# An antibody against a rice ubiquitin-like domain

The surface we set out to look at was a short helix, the strands beside it and a few neighbouring loops, with nonpolar and polar side chains mixed together. It belonged to the ubiquitin-like domain of phosphatidylinositol 4-kinase gamma 4 from rice, Oryza sativa subsp. japonica.

The target sequence: IVIFLAMPGVAPMPMRVLHSDSVASVKLRIQQFKGFVTTKQRLVFSGHELSLNNSHVRDYGLTDGNVLHLVVR

The binder was an antibody Fv, its heavy and light chains each numbered sequentially, without an antibody numbering scheme.

The starting design: VH: EVQLVQSGAEVKKPGESLKISCKGSGYSLRYAAIGWVRQMPGKGLEWMGIIDFSDSDTRYSPSFQGQVTISADKSITTAYLQWSSLKASDTAMYYCARMDMLDPGMYWGQGTLVTVSS VL: DIVMTQTPLSSPVTLGQPASISCRSSQSLQSENAPPELSWLQQRPGQPPRLLIYDVSNRASGVPDRFSGSGAGTDFTLKISRVEAEDVGVYYCMQSTFNPTTFGGGTKVEIK

This is the structural model for those sequences.
Amino acid sequence: IVIFLAMPGVAPMPMRVLHSDSVASVKLRIQQFKGFVTTKQRLVFSGHELSLNNSHVRDYGLTDGNVLHLVVR
Amino acid sequence: EVQLVQSGAEVKKPGESLKISCKGSGYSLRYAAIGWVRQMPGKGLEWMGIIDFSDSDTRYSPSFQGQVTISADKSITTAYLQWSSLKASDTAMYYCARMDMLDPGMYWGQGTLVTVSS
Amino acid sequence: DIVMTQTPLSSPVTLGQPASISCRSSQSLQSENAPPELSWLQQRPGQPPRLLIYDVSNRASGVPDRFSGSGAGTDFTLKISRVEAEDVGVYYCMQSTFNPTTFGGGTKVEIK
């Protein structure tokens, strides 16, 4: 699926995600691309933080075209 | 269909400035990042740094911090690598590489040979 | 910075025979619940590098299935099951799990 990663001050960026991708793997790709350390990333979808790093993205109900919000602490 | 075209070979003297370019075509670099890689003659690859076209955020490898400047002009889909004062040790092939979060691929420019000699 | 050590430095191989290239990191590249961001690049003579394998074991688009990657922790391997003439070149491992990105020193594959 393709989701849009929303970051403060930046236009939403498209990102290809497999439903079987872990939250940890999504955070690692963001670290590779933007440099944000994975432990400082907070991913939020529909008001819920994707807090379980070993969970699959599908466990949070993301579908094609959804917006995933990134907050960096 | 992604193409990165780098500027042509350069022959310079120590102390001169230089700015080389990496222009993308085939589709928009709006969501892409461009990394720069040095390959000294007969040697391996060295990561220099990366720039994100979306916000011009730039990150440098520690050994290149303060030695080069990486920049971009989004309006012409071009990234730049520049030196304010070249040294003979800057003689190398320089590659740009494109990455994004839509495609796990990594696409490379043809390289720019920079020769710095008296 | 994470040091990536490749062995062998040179791998002369008879056409049609396998080749195996090892890459060892100075620290574990293991990331909790995610594959390491460990890639393999091919640089043919006179050409820019080309991505072969990403995330340890995934072949990039257009890469023949005779190339395979494996490994975990500090030890990673690229295998070519059957070396062809077009496989001559230098192979690099590249880690991006931790900043900054670093490369191995390269392994030259050549036909003997």
């Amino acid at each position: 699926i393709v989701i849009f990663l929303a970051m403060p001050g930046v236009a939403p960026m498209p990102m290809r995600v497999l439903h079987s991708d872990s939250v940890a793997s999504v955070k690692l790709r963001i670290q590779q691309f933007k440099g944000f350390v994975t432990t400082k990333q907070r991913l939020v979808f529909s008001g819920h933080e994707l807090s379980l790093n070993n969970s699959h993205v599908r466990d949070y109900g993301l579908t094609d075209g959804n917006v995933l919000h990134l907050v960096v602490r | 269909e992604v193409q990165l075209v780098q500027s042509g070979a350069e022959v310079k003297k120590p102390g001169e400035s230089l700015k080389i370019s990496c222009k993308g075509s085939g589709y928009s670099l709006r969501y892409a990042a461009i990394g720069w890689v040095r390959q000294m003659p007969g040697k391996g690859l060295e990561w220099m740094g990366i720039i994100d076209f979306s916000d011009s955020d730039t990150r440098y490898s520690p050994s290149f911090q303060g030695q080069v400047t990486i920049s971009a002009d989004k309006s012409i889909t071009t990234a730049y690598l520049q030196w304010s004062s070249l040294k003979a040790s800057d003689t190398a092939m320089y590659y740009c590489a494109r990455m994004d979060m839509l495609d796990p691929g990594m696409y490379w420019g043809q390289g720019t040979l920079v020769t710095v000699s008296s | 910075d994470i040091v990536m050590t490749q062995t062998p430095l040179s791998s002369p191989v008879t056409l049609g025979q396998p080749a195996s290239i090892s890459c060892r990191s100075s620290q574990s590249l293991q990331s909790e619940n995610a594959p390491p961001e460990l890639s393999w690049l091919q640089q043919r003579p006179g050409q820019p590098p080309r991505l072969l394998i990403y995330d340890v074991s995934n072949r990039a688009s257009g890469v023949p299935d005779r190339f395979s990657g494996s490994g975990a922790g500090t030890d990673f391997t690229l295998k070519i099951s059957r070396v062809e003439a077009e496989d001559v070149g230098v192979y690099y491992c590249m880690q991006s799990t931790f900043n900054p990105t670093t490369f191995g020193g390269g392994t030259k594959v050549e036909i003997k």

Every structure, and every shift in binding, was a computed prediction that no measurement checked. Each trial changed the parent sequence, meaning the best design up to that point, and was compared with it.

## The first loop of each chain

Trial 1 put serine in place of light Ala34, in CDR-L1. The starting design had no reliable placement on the target, so we could not say what the alanine touched. The variant ranked lower and was dropped. Its placement was also uncertain, leaving no contacts to explain the result.

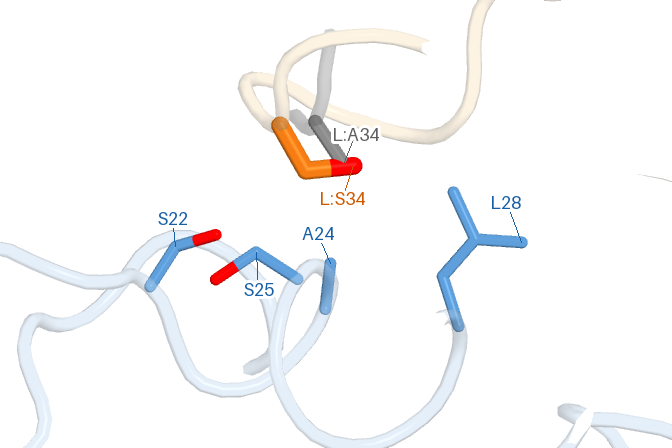
Serine (orange) in place of light Ala34 (gray), with target Ser22, Ala24, Ser25 and Leu28 in blue. These views use one predicted model apiece and draw its polar contacts as dashes; a bond that most other predictions lack is treated as absent in the text.

Trial 2 put phenylalanine in place of heavy Ala33, in CDR-H1, another alanine whose contacts could not be assigned. This design came out far ahead in the prediction and became the parent sequence. The antibody now had a definite position, with the new ring against target Met13, Phe33 and Lys34. The ring probably filled a space between strand and helix that a methyl group could not, with methionine, another aromatic ring and the hydrocarbon stem of lysine as suitable neighbours.

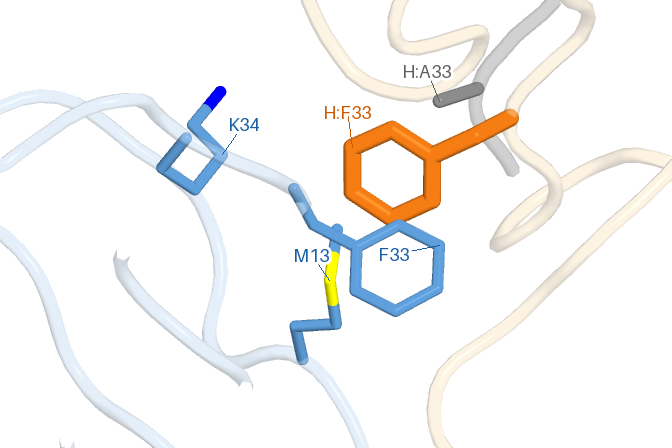
Phenylalanine in place of heavy Ala33, with target Met13, Phe33 and Lys34.

In trial 3, isoleucine went in place of heavy Phe33, the ring lying on those same target residues. It ranked far lower, so phenylalanine stayed. The antibody could no longer be placed with confidence. Being nonpolar was apparently not enough here, and the site seemed to need the reach and flat face of the ring.

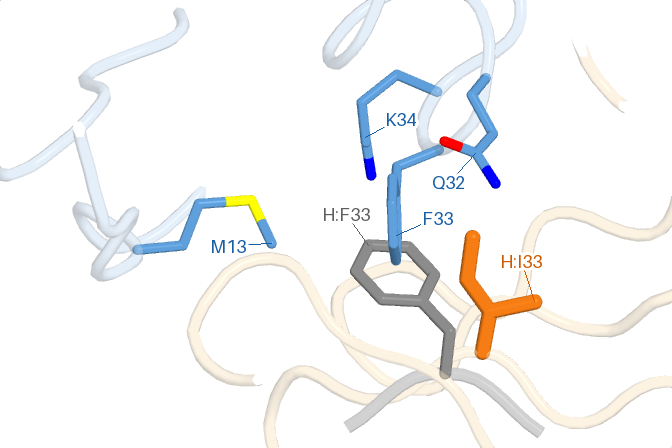
Isoleucine in place of heavy Phe33, with target Met13, Gln32, Phe33 and Lys34.

Trial 4 tested aspartate in place of heavy Tyr31, which rested on target Met13 and Pro14. The variant came out behind and was set aside. Aspartate still reached the proline but lost the methionine. A short, charged side chain may have been a poor partner for this nonpolar stretch of strand.

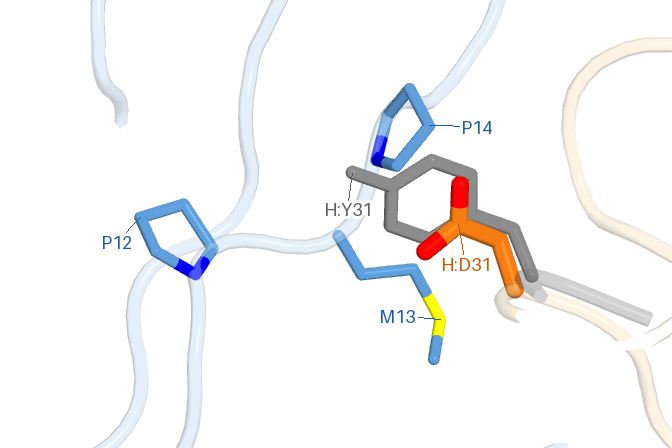
Aspartate in place of heavy Tyr31, with target Pro12, Met13 and Pro14.

## The light chain along the helix

Trial 5 put leucine in place of light Glu37, in CDR-L1. The glutamate lay against target Leu28 and Gln32 and made a hydrogen bond to the backbone of target Arg29. Leucine ranked higher and was carried forward. It kept the packing on Leu28 and Gln32 and gave up the hydrogen bond. Taking a carboxylate out of water is costly, and that bond may not have repaid the cost.

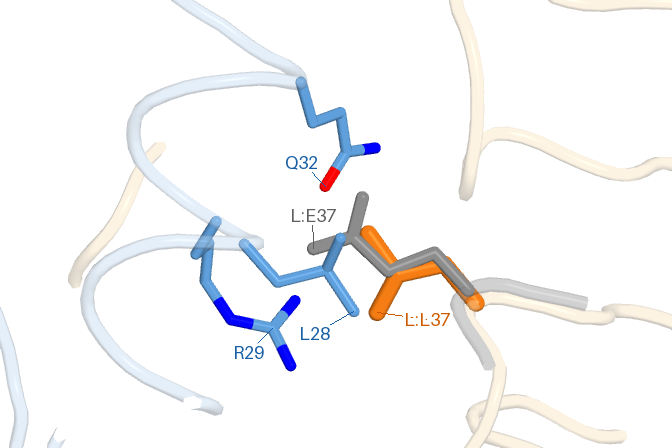
Leucine in place of light Glu37, with target Leu28, Arg29 and Gln32.

In the same loop, trial 6 put histidine in place of light Ser31, which only grazed target Leu28. The prediction placed it ahead, and it joined the parent sequence. Histidine lay against target Leu28 and Thr38 and hydrogen-bonded to the threonine. Elsewhere, light Thr97 came to rest on target Leu28, and light Asn33 bonded to target Ser22 through its side chain instead of its backbone. A ring able both to pack and to hydrogen-bond plausibly suited this mixed patch, though the neighbouring adjustments may have contributed.

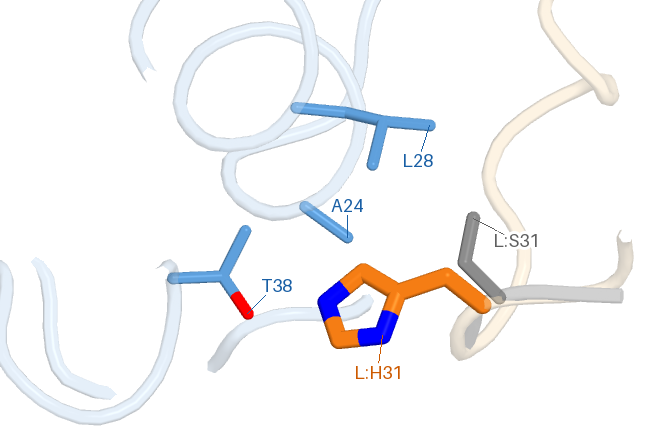
Histidine in place of light Ser31, with target Ala24, Leu28 and Thr38.

## Packing on the helix and strand

Trial 7 put valine in place of heavy Ile50, a CDR-H2 residue in marginal contact with target Phe33. The two ranked about level, and isoleucine was retained. The shorter valine had no consistent contact with the target, suggesting that the original touch had been worth little.

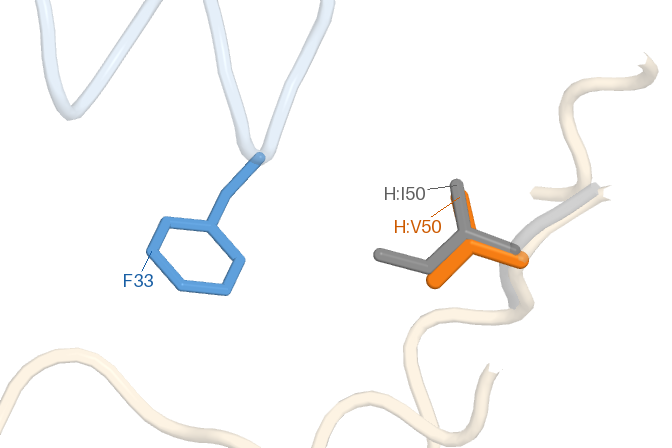
Valine in place of heavy Ile50, with target Phe33.

For trial 8, phenylalanine went in place of heavy Tyr31, over target Met13 and Pro14. The ranking hardly moved, and tyrosine stayed. Phenylalanine covered the same residues, so the tyrosine hydroxyl appeared dispensable.

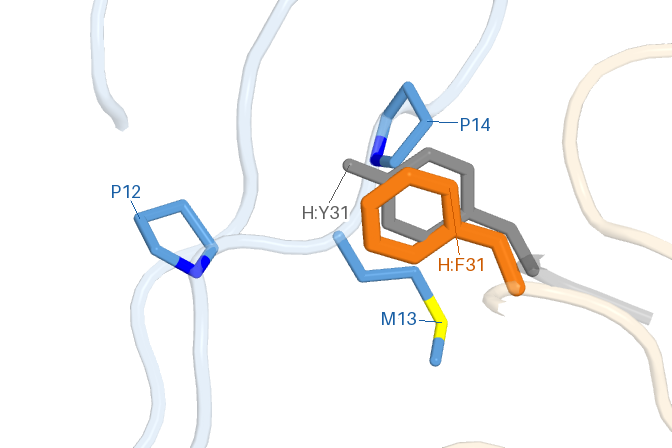
Phenylalanine in place of heavy Tyr31, with target Pro12, Met13 and Pro14.

Trial 9 put valine in place of light Thr97, in CDR-L3. The threonine leaned on target Leu28, and its backbone hydrogen-bonded to target Gln31. Valine came out about even and was not adopted. The Leu28 packing disappeared while the hydrogen bond survived. Perhaps the backbone, common to both residues, was the more useful part of this position.

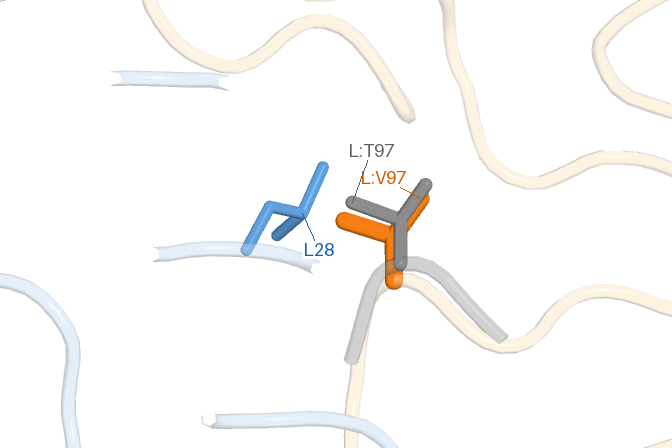
Valine in place of light Thr97, with target Leu28.

Trial 10 put glycine in place of heavy Tyr31, removing the side chain that covered target Met13 and Pro14. This design ranked alongside the parent sequence, which was kept. Glycine only brushed those residues, but heavy Arg30 now lay on target Phe4 and Pro14 and hydrogen-bonded to the backbone of target Pro12. The neighbour may have made up for the missing ring. This also suggested that aspartate's earlier setback involved its charge, beyond any loss of bulk.

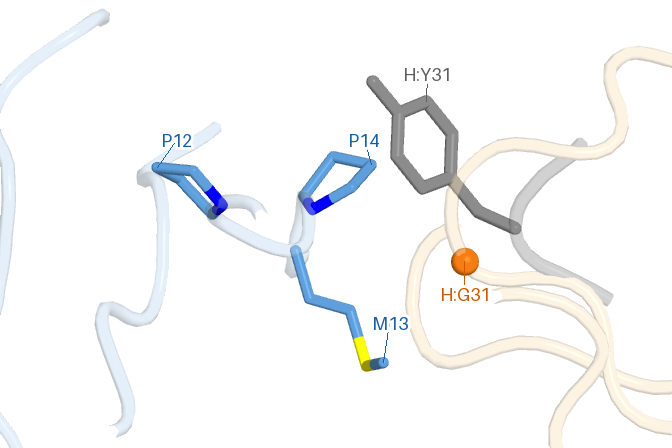
Glycine in place of heavy Tyr31, with target Pro12, Met13 and Pro14.

In trial 11, tryptophan in place of heavy Tyr31 offered a larger ring to target Met13 and Pro14. The prediction left the two about level, and tyrosine again remained. Tryptophan met the same partners, so its extra area seemed to find nothing more to cover.

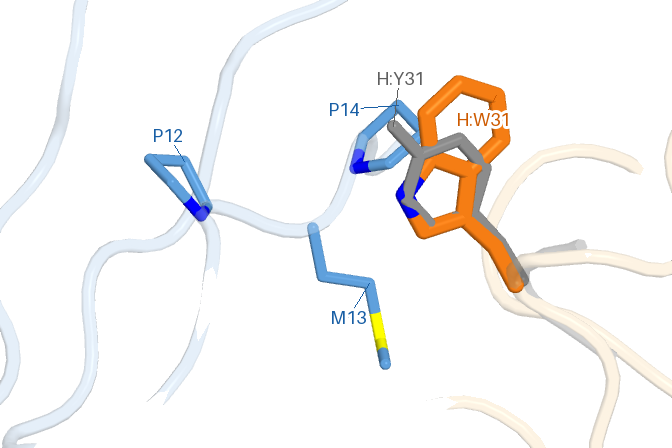
Tryptophan in place of heavy Tyr31, with target Pro12, Met13 and Pro14.

## Around the start of the helix

Trial 12 put histidine in place of light Glu32, which sat against target Ala24 and Asn53 and hydrogen-bonded to the asparagine. It ranked about the same and was not taken forward. Histidine touched both residues without the hydrogen bond, and light Thr97 slipped off target Leu28. Neither loss appeared to matter much.

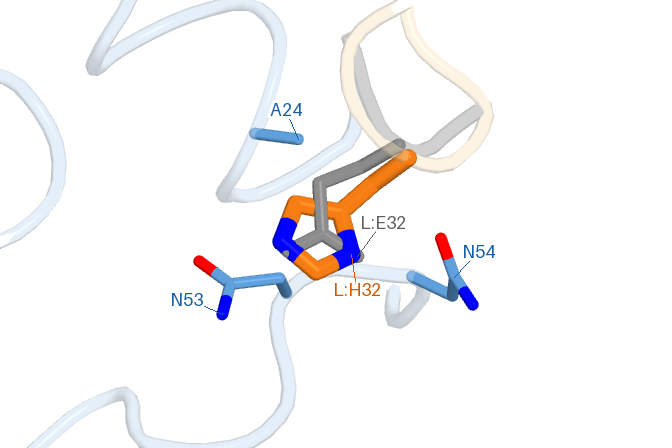
Histidine in place of light Glu32, with target Ala24, Asn53 and Asn54.

Trial 13 tested glutamine in place of light Pro35, which skimmed target Ser25 and Leu28. Neither design came out clearly ahead, so proline stayed. Glutamine retained only a faint contact with Leu28, and its amide apparently found no partner on the target.

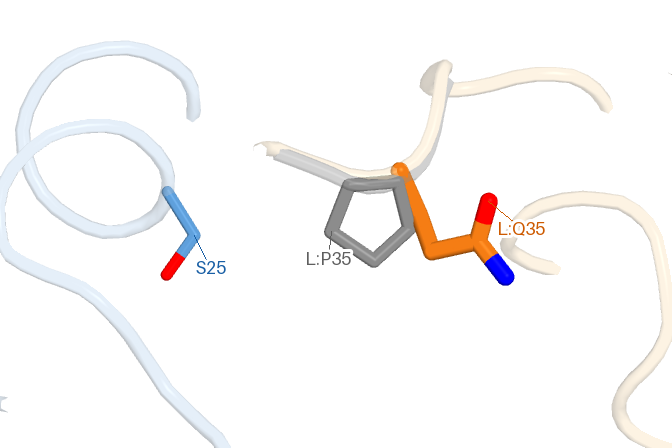
Glutamine in place of light Pro35, with target Ser25.

## The second and third heavy-chain loops

Trial 14 put glutamine in place of heavy Asp55, which touched target Val10 and formed a salt bridge with target Lys34. The ranking was essentially unchanged, and aspartate was kept. Glutamine still met the valine, but the salt bridge was gone, as was the contact between heavy Met101 and target Met13. Heavy Asp52 and Asp57 also paired with that lysine in the parent sequence, which may have made this charge expendable.

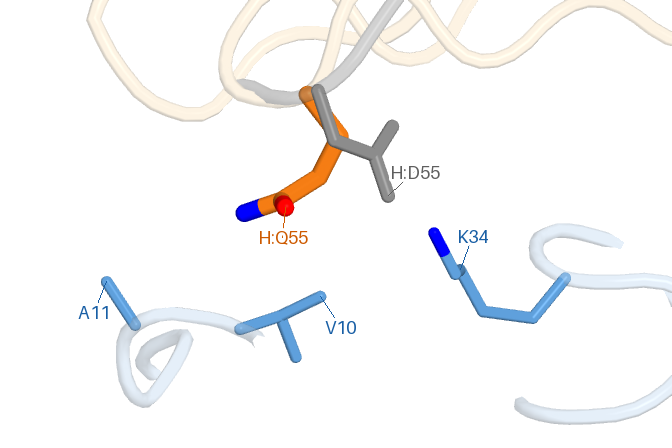
Glutamine in place of heavy Asp55, with target Val10, Ala11 and Lys34.

In trial 15, aspartate went in place of heavy Gly105, a CDR-H3 residue with no lasting target contact. It came out level, leaving the parent sequence as it was. Aspartate did not engage the target either, so its charge probably lay too far away to count.

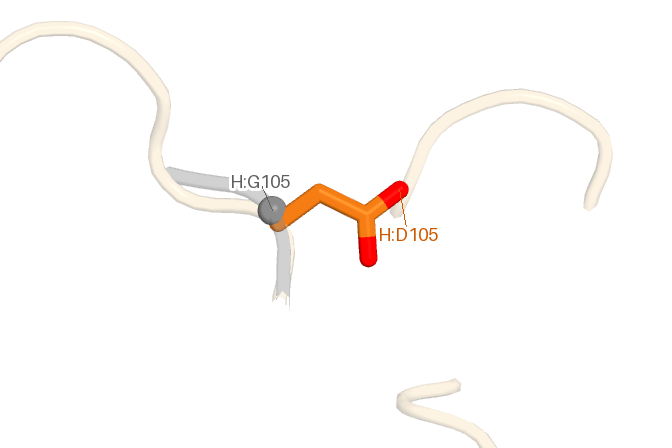
Aspartate in place of heavy Gly105, with no target residue near enough to draw.

## CDR-L1 and the helix face

Trial 16 put isoleucine in place of light Leu37, which rested on target Leu28 and Gln32. The isomers ranked about equally, and leucine remained. Isoleucine made the same contacts, suggesting that nonpolar character mattered more here than the position of the branch.

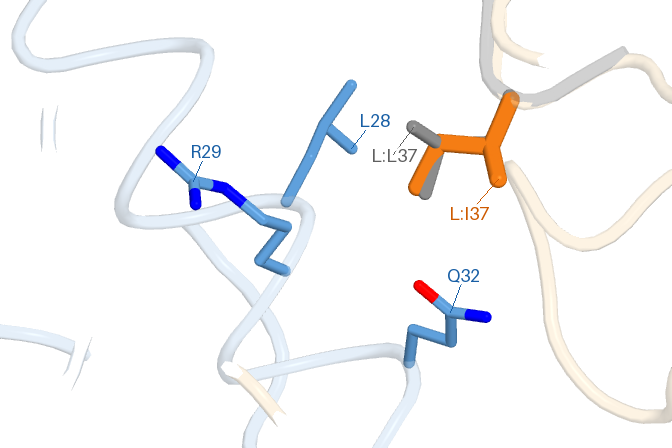
Isoleucine in place of light Leu37, with target Leu28, Arg29 and Gln32.

Trial 17 put leucine in place of light Glu32, the neighbour of target Ala24 and hydrogen-bond partner of target Asn53. The prediction scarcely separated them, and glutamate stayed. Leucine lay against both residues with no hydrogen bond. As with histidine, simple contact seemed sufficient.

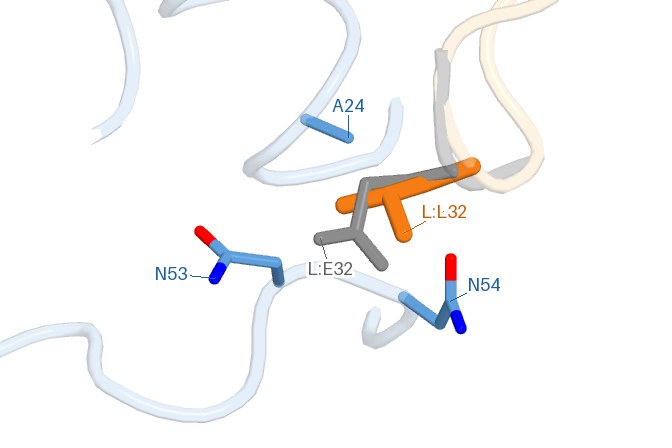
Leucine in place of light Glu32, with target Ala24, Asn53 and Asn54.

Trial 18 put asparagine in place of light Pro35, at the fringe of target Ser25 and Leu28. It ranked about level and was not kept. Asparagine just reached Leu28, while light Glu32 lost its packing on target Ala24. With both amide replacements tolerated, the loop did not seem to depend on proline's rigidity.

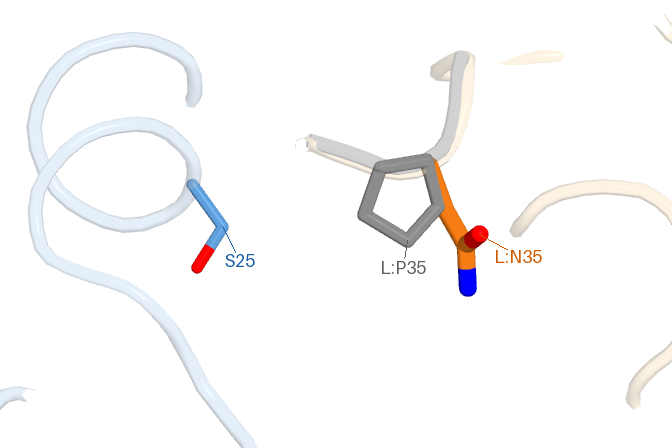
Asparagine in place of light Pro35, with target Ser25.

## The whole interface

The best design was the one from trial 6: VH: EVQLVQSGAEVKKPGESLKISCKGSGYSLRYAFIGWVRQMPGKGLEWMGIIDFSDSDTRYSPSFQGQVTISADKSITTAYLQWSSLKASDTAMYYCARMDMLDPGMYWGQGTLVTVSS VL: DIVMTQTPLSSPVTLGQPASISCRSSQSLQHENAPPLLSWLQQRPGQPPRLLIYDVSNRASGVPDRFSGSGAGTDFTLKISRVEAEDVGVYYCMQSTFNPTTFGGGTKVEIK

It carried phenylalanine in place of heavy Ala33, leucine in place of light Glu37 and histidine in place of light Ser31. It ranked far higher than the start, and its interface was predicted with moderate confidence.

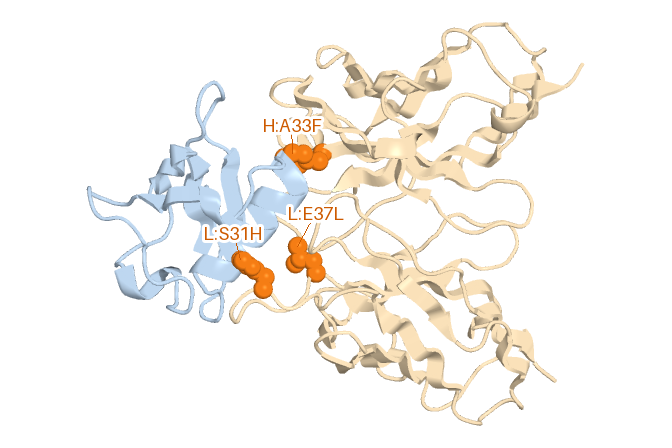
The whole final complex, with the target pale blue, the binder pale orange and the side chains that differ from the start as orange spheres.

What did this target want from a binder? Above all, the predictions favored phenylalanine at heavy 33, against target Met13, Phe33 and Lys34. Along the helix, they favored leucine or isoleucine at light 37, and at light 31 a side chain such as histidine that could cover target Leu28 while bonding to Thr38.

Other modelled contacts surrounded these. Heavy Met99, Met101 and Leu102 covered nonpolar surface on the strands and helix, the CDR-H2 aspartates faced target Lys34, and heavy Arg59 and light Asn99 bonded to the helix backbone. Of these, only heavy Asp55 was varied, so the importance of the rest remained untested. Light 32 and 35 tolerated the replacements tried, and heavy 31 accepted aromatic rings or glycine.

The predictions argued against alanine or isoleucine at heavy 33, serine at light 31 or 34, and acidic side chains at heavy 31 or light 37, where the binder met nonpolar parts of the target.